# Reading a nanobody interface, side chain by side chain

The target is a legume (Fabaceae) protein with a bifunctional inhibitor/plant lipid transfer protein/seed storage helical domain.

Target sequence: MKVSYATLSVVLTLVALAETELYVTAVTCNALQLSACASAITSSNPPSSVCCSKLKEQRPCLCQYLKDPNLKKLVNSPNARKVANACGSPFPTC

Starting nanobody: EVQLVESGGGLVQPGGSLRLSCAASGVDSSTSVMGWFRQAPGKGREFVATHIISGGSSRTNYADSVKGRFTISRDNAGNSVYLQMNSLRAEDTAVYYCLFFGYSPSNLGVLSIYWGQGTQVTVSS

Predicted structure:
């Protein structure tokens, strides 16, 4: 049984296109998704697995949040950076 | 002024059910999270469930330890949140705190976190 380059190329292209069409929904910026981190942000509680998952998902949006005066106070809070480090997703350089 | 009023806690046997309620006032719930966290004696406050309203749609999230047993819901106005707790276990014993994460007219559009005073749930024979 042989898989030709053309056949493999078509399969890889279709997989790539499917993932590209769904990309926007996977990186939707919404600071409300960080609500699972509320206890860790407001205290020294360790972040939950759901908190860390949402923080990783929202990481591409953090620079936008840091520039927004309505969100900056929350995102740049005393514990928010510690939570990001604890989750293995440190804040990006903006 | 933001106020969160919790109710529905109590003493229940293992395997039983309770329904928690939390009513928020002084808030704009149209883009907000309401939810529940809990704190057992000597432990930190841990995530239980959230209900997110944004863009006219909603999403829910659950801690793994409560999936399939707890259901979060919200009234149509979005100002009250409920937690139906079924198949309760001794390890569910905690003070349950209502969360509001959102905006209030009194806080000039700044996204903020608000906590209720907590309601005790005790699961014991």
């Amino acid at each position: 049984m042989k898989v030709s380059y053309a056949t493999l190329s078509v399969v890889l292209t279709l997989v790539a296109l499917a993932e590209t069409e769904l990309y926007v929904t996977a990186v939707t910026c919404n600071a409300l998704q960080l609500s699972a981190c509320a206890s860790a942000i407001t205290s020294s509680n360790p972040p939950s697995s759901v908190c860390c998952s949402k923080l990783k998902e929202q990481r591409p949006c953090l620079c936008q949040y840091l520039k927004d005066p309505n969100l900056k106070k929350l995102v740049n809070s005393p514990n928010a950076r510690k939570v990001a480090n604890a989750c293995g997703s440190p804040f990006p350089t903006c | 002024e933001v106020q969160l009023v919790e109710s529905g806690g109590g003493l229940v046997q293992p395997g039983g059910s309770l329904r928690l309620s939390c009513a928020a006032s002084g808030v704009d719930s149209s883009t907000s999270v309401m939810g529940w966290f809990r704190q057992a004696p000597g432990k930190g406050r841990e995530f239980v469930a959230t209900h997110i309203i944004s863009g006219g749609s909603s999403r829910t999230n659950y801690a793994d330890s409560v999936k399939g047993r707890f259901t979060i819901s919200r009234d149509n106005a979005g100002n009250s949140v409920y937690l139906q707790m079924n198949s309760l276990r001794a390890e569910d014993t905690a003070v349950y705190y209502c969360l509001f994460f959102g905006y209030s007219p009194s806080n000039l559009g700044v996204l903020s976190i608000y906590w209720g005073q907590g309601t005790q749930v005790t699961v014991s024979s």

The target site centres on a helical stretch from Ala31 to Thr42, with Leu74 on another helix and Asn30, Asn70 and Leu71 in loops. Every structure and binding effect here is a computational prediction, with no experiment behind it.

Each candidate is compared with the parent, the best design so far. Substituted residues belong to the binder, numbered sequentially rather than by an antibody scheme, and the partners they touch belong to the target.

## CDR3 and CDR1 against the helix

Problem: Val110 in CDR3 grazes Asn70. Is V110S affinity-enhancing, affinity-reducing or neutral?

Solution: Neutral, as predicted, so the parent stays. Serine brushes Pro69 and Asn70, and binder Tyr103 settles against Leu71. Such a peripheral position probably needs no hydrophobic group.

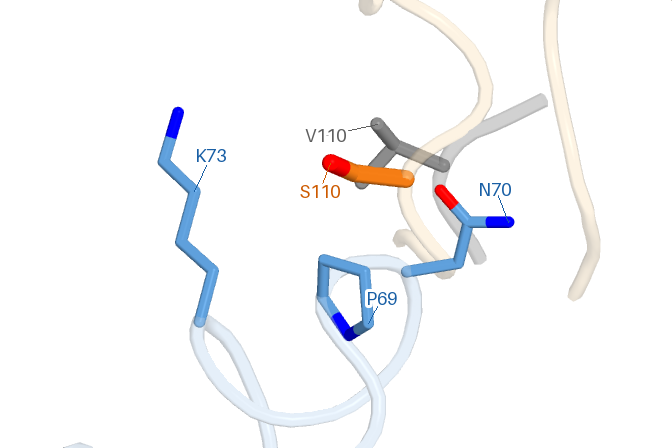
V110S near target Pro69, Asn70 and Lys73, with the old side chain gray, the new one orange and the target blue. In every panel, a dashed line is a polar contact in that particular model; only those that persist from model to model count as bonds in the text.

Problem: Thr31 in CDR1 skims Leu32, while Ile113 in CDR3 packs against Ala38, Ile41, Thr42 and Leu74. Is T31V+I113K likely to gain or lose affinity?

Solution: Likely to lose a great deal, and no reliable pose emerges. Burying lysine's charge in a hydrophobic patch is a plausible cause, though neither substitution is isolated.

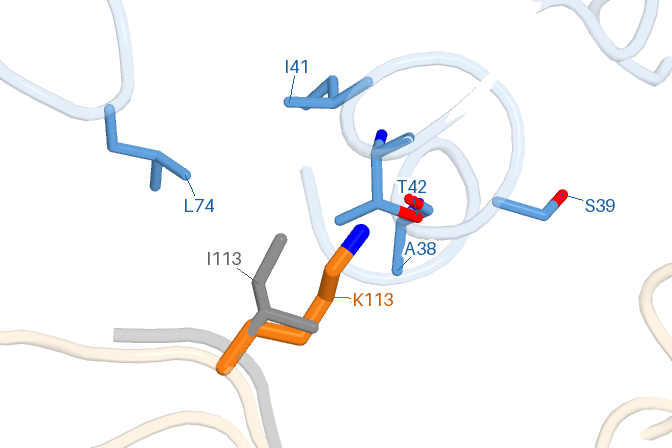
I113K overlaid on the parent's pose, near target Ala38, Ile41, Thr42 and Leu74.

Problem: Thr31 has only that light touch on Leu32. Does T31W tighten or loosen binding?

Solution: Loosened, by the look of the prediction, and the binder's placement becomes uncertain. The large, rigid indole may not fit here.

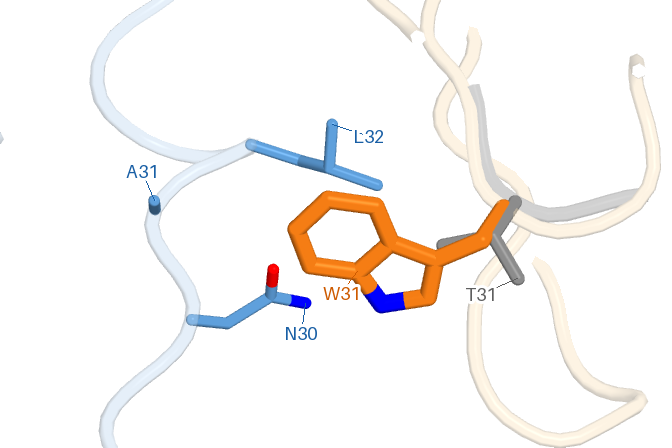
T31W beside target Asn30, Ala31 and Leu32.

Problem: In CDR3, Phe101 rests on Leu32, Ser35 and Leu74. Leu111 contacts Leu71 and Leu74 and hydrogen-bonds to Asn70, backbone to backbone. Keep, cut or indifferent on F101Y+L111I?

Solution: Cut; predicted binding worsens sharply, with no dependable pose. Either an added hydroxyl or a branch nearer the backbone could upset close packing.

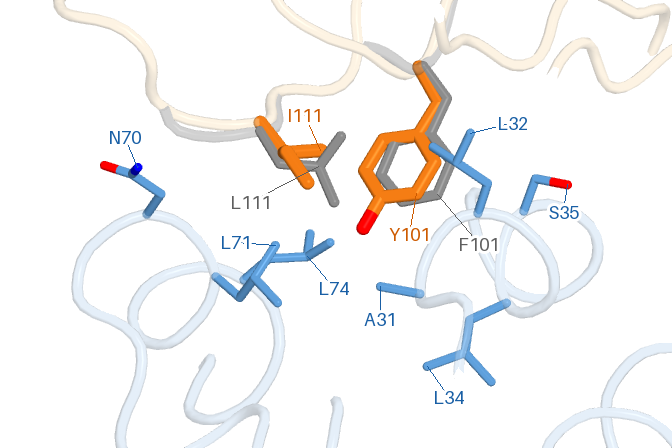
F101Y+L111I overlaid on the parent's pose, near target Leu32, Ser35, Asn70, Leu71 and Leu74.

Problem: Tyr103 in CDR3 just reaches Leu71. How would you classify Y103R?

Solution: Neutral in the model, and not carried forward. Arginine finds no lasting partner, and binder Leu111 loses its packing on Leu74. The ring seems dispensable.

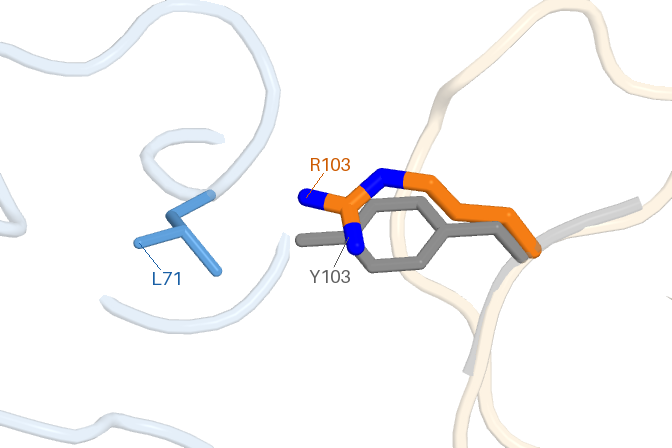
Y103R near target Leu71.

Problem: Leu99 in CDR3 sits against Ala38. Should L99A gain or lose affinity?

Solution: It is expected to lose heavily, and the complex has no convincing arrangement. Against a partner as small as alanine, the binder probably has to supply the bulk.

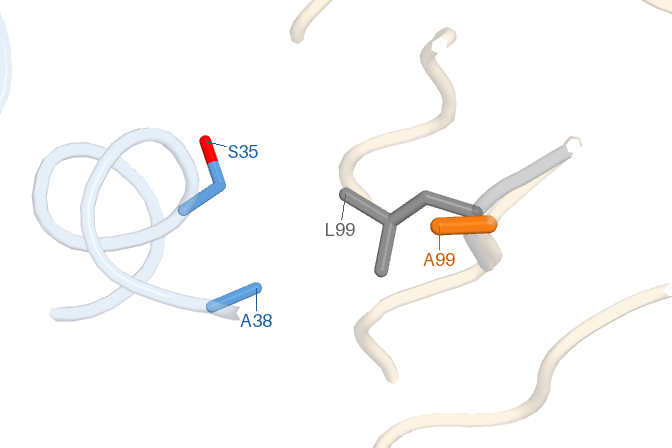
L99A overlaid on the parent's pose, near target Ser35 and Ala38.

Problem: Val33 in CDR1 packs against Leu32 and Ser35. Is binding tighter or looser with V33I?

Solution: Much looser, the prediction suggests, with no settled pose. One extra carbon may be too much this close to the helix.

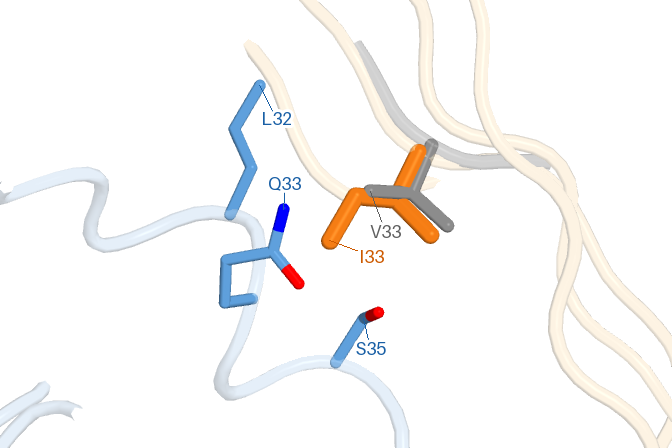
V33I overlaid on the parent's pose, near target Leu32, Gln33 and Ser35.

## CDR2 and the CDR3 contact patch

Problem: In CDR2, Ile52 lies against Leu32 and Gln33, and Ser54 hydrogen-bonds to Asn30. What is the call on I52L+S54T?

Solution: Keep; predicted binding improves, and this becomes the parent. Leu52 packs against Leu32 alone, Thr54 only grazes Asn30, and binder Asn61 loses its hydrogen bond to Lys54. These losses do not explain the gain, and neither substitution can claim it alone.

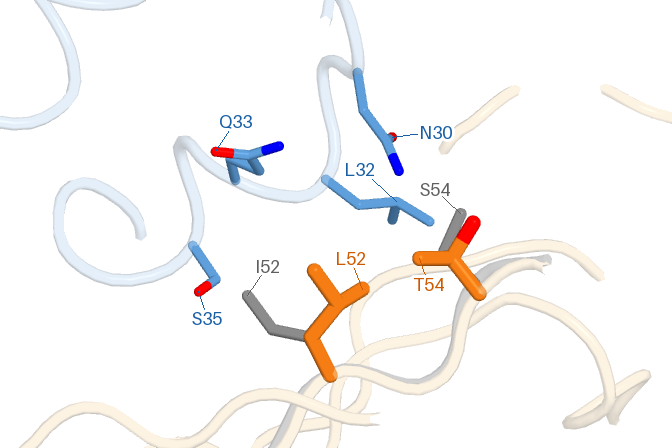
I52L+S54T beside target Asn30, Leu32, Gln33 and Ser35.

Problem: Gly109 and Val110 in CDR3 both brush Asn70. Is G109N+V110T enhancing, reducing or neutral?

Solution: Affinity-reducing, as computed, although both new residues still brush Asn70. Since position 110 tolerated serine, losing glycine's backbone freedom is a reasonable but unproven suspect.

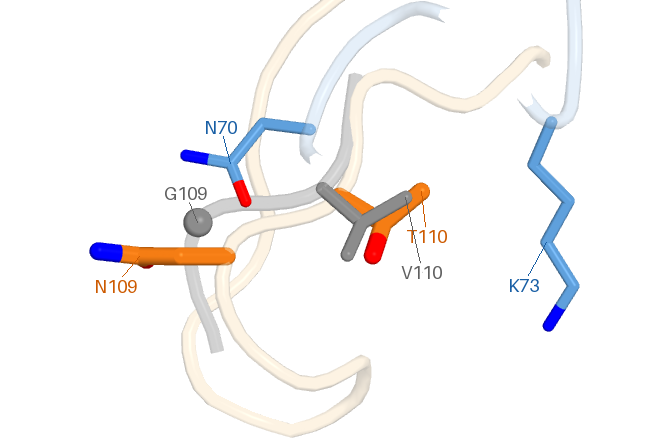
G109N+V110T near target Asn70 and Lys73.

Problem: Leu52 contacts Leu32. Leu111 now packs against Leu32, Leu71 and Leu74, keeping its backbone bond to Asn70. Is L52F+L111V likely to gain or lose affinity?

Solution: Likely to lose badly, and no trustworthy pose is found. Phenylalanine may crowd Leu32, or valine may fall short of the target's leucines.

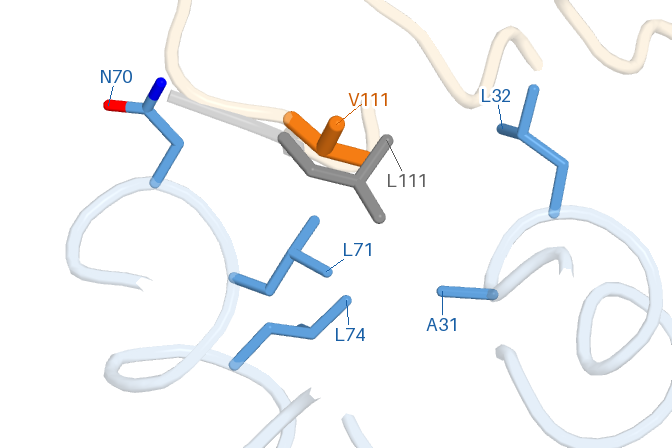
L111V overlaid on the parent's pose, near target Leu32, Asn70, Leu71 and Leu74.

Problem: Ile113 nestles among Ala38, Ile41, Thr42 and Leu74. Does I113Y tighten or loosen binding?

Solution: Loosened considerably, according to the model. Tyrosine hydrogen-bonds to the backbone of Leu34 and retains three packing partners, but loses Ile41. The new bond apparently cannot make up for a compact aliphatic fit.

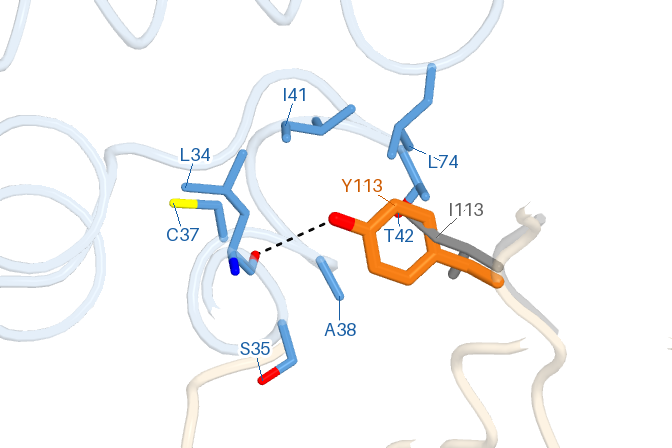
I113Y among target Leu34, Ala38, Ile41, Thr42 and Leu74.

Problem: Phe101 covers Leu32, Ser35 and Leu74. Keep, cut or indifferent on F101E?

Solution: Cut; expected binding falls steeply, leaving no credible pose. Glutamate likely pays to shed its water between leucines that offer no countercharge.

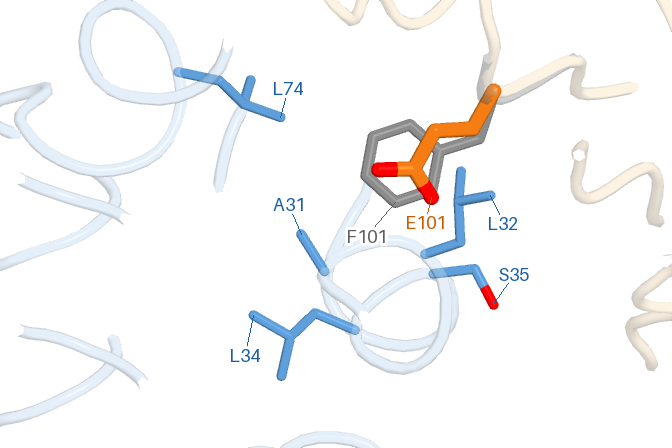
F101E overlaid on the parent's pose, near target Leu32, Ser35 and Leu74.

## The loops around target Leu32 and Asn70

Problem: Ser32 in CDR1 lightly touches Leu32. How would you classify S32D?

Solution: Affinity-reducing, by prediction. Aspartate keeps the light touch and binder Tyr103 gains packing on Leu71, but Leu111 slips off Leu32 and framework Trp115 loses a hydrogen bond to Thr42. A larger residue here may shift the binder's seating.

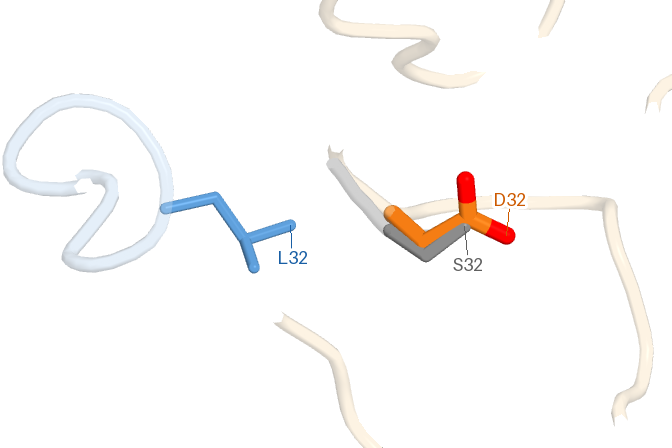
S32D beside target Leu32.

Problem: Val33 still presses on Leu32 and Ser35. Should V33A gain or lose affinity?

Solution: It is expected to gain, and becomes the parent. Alanine only skims those two residues, and binder Leu111 leaves Leu32. However, Leu52 regains Gln33, and framework Asn61 hydrogen-bonds to Gln33 and Lys54. Less bulk probably lets neighbouring residues settle closer.

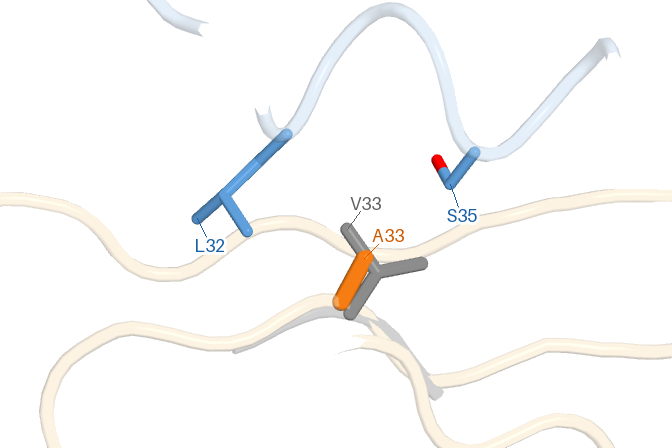
V33A beside target Leu32 and Ser35.

Problem: Ala33 now grazes Leu32 and Ser35. Is binding tighter or looser with A33L?

Solution: Far looser in the prediction, with no firm placement. Like isoleucine, leucine appears to exceed the available space.

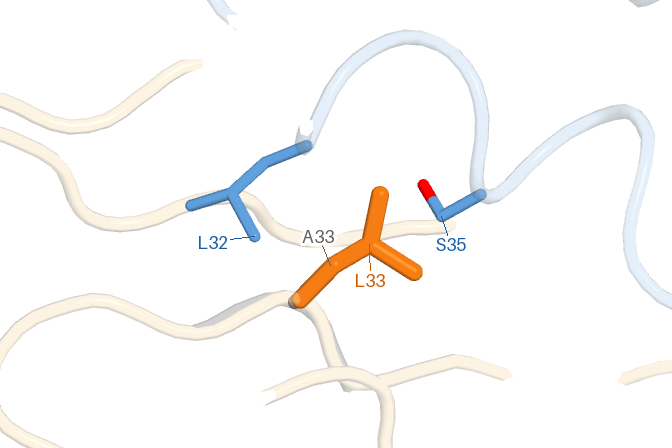
A33L overlaid on the parent's pose, near target Leu32 and Ser35.

Problem: Ser32 remains in slight contact with Leu32. What is the call on S32M?

Solution: Cut; modelled binding worsens. Methionine still only skims Leu32. Binder Tyr103 gains packing on Leu32 and Leu71, but hydrogen bonds from Asn61 to Gln33 and from the Gly109 backbone to Asn70 disappear. With charged and nonpolar replacements both unfavourable, size may be the issue.

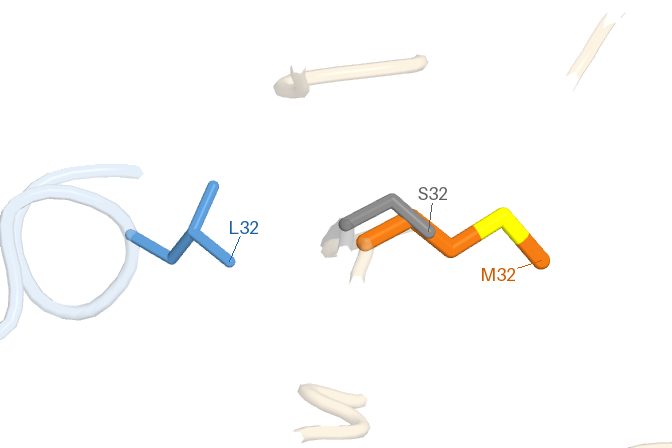
S32M beside target Leu32.

Problem: Ala33 makes glancing contact with Leu32 and Ser35. Is A33Y enhancing, reducing or neutral?

Solution: Predicted to be strongly affinity-reducing, with no clear pose. An aromatic ring presumably crowds the helix, as the larger aliphatic residues seem to.

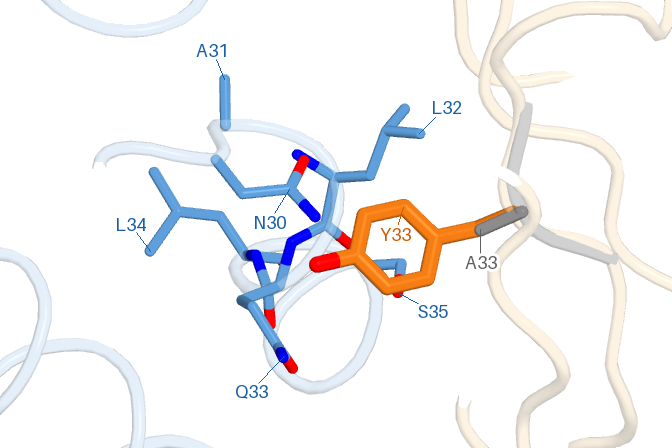
A33Y overlaid on the parent's pose, along target Asn30 to Ser35.

Problem: Thr31 sits at the edge of Leu32. Is T31L likely to gain or lose affinity?

Solution: Likely neither; predicted affinity holds, and the parent stays. Leucine makes the same faint contact, so this position seems to accept moderate bulk, though not tryptophan.

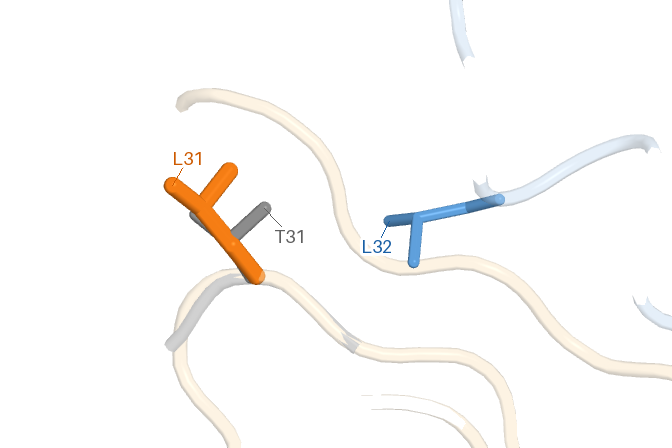
T31L beside target Leu32.

Problem: Ser104 in CDR3 has no consistent contact with the target. Does S104A tighten or loosen binding?

Solution: Tightened, by the look of the prediction, and the substitution is kept. Alanine has no steady partner either, and binder Gly109 loses its backbone hydrogen bond to Asn70. The contacts do not explain the gain, which might reflect loop shape.

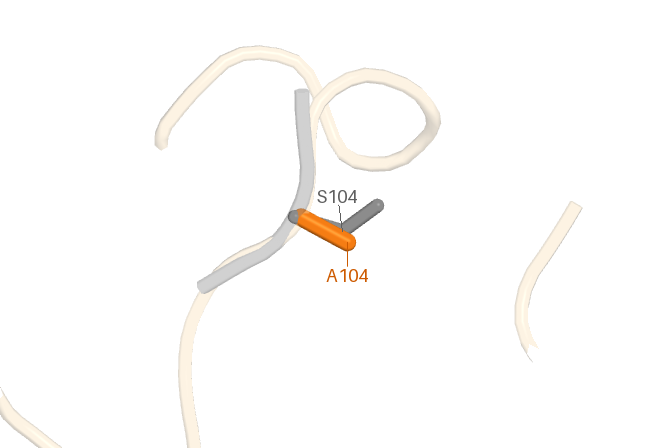
S104A, with no target residue near enough to be drawn.

## The whole interface

The best design carries V33A+I52L+S54T+S104A. It has a confidently modelled interface and is predicted to bind far better than the starting nanobody.

Final sequence: EVQLVESGGGLVQPGGSLRLSCAASGVDSSTSAMGWFRQAPGKGREFVATHLITGGSSRTNYADSVKGRFTISRDNAGNSVYLQMNSLRAEDTAVYYCLFFGYAPSNLGVLSIYWGQGTQVTVSS

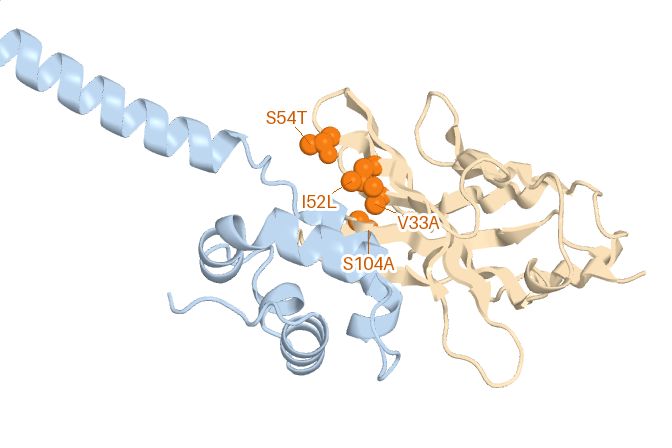
The final complex, with the target pale blue, the binder pale orange and side chains that differ from the start as orange spheres.

The predictions favour a closely fitted hydrophobic core in CDR3: Leu99 on target Ala38, Phe101 across Leu32, Leu34, Ser35 and Leu74, and Ile113 among Ala38, Ile41, Thr42 and Leu74. Binder Leu111 covers Leu71 and Leu74 and bonds to the Asn70 backbone, though it was only ever changed alongside another position.

In CDR2, Leu52 packs against target Leu32 and Gln33, and Thr54 hydrogen-bonds to Asn30 in the final model. Framework residues Phe37, Arg45, Phe47 and Trp115 together cover target Ala36, Ala38, Ser39 and Val50, while Asn61 bonds to Gln33 and Lys54. None of these framework positions was varied, nor was binder Arg59, whose positive charge sits near target Lys54.

In CDR1, the predictions favour small side chains, with serine at 32 and alanine at 33. Alanine is also preferred to serine at 104, while positions 31, 103 and 110 allow some variation. They argue against charge in the hydrophobic core, shrinking Leu99, tyrosine at 113, tryptophan at 31, and added bulk at 32 or 33.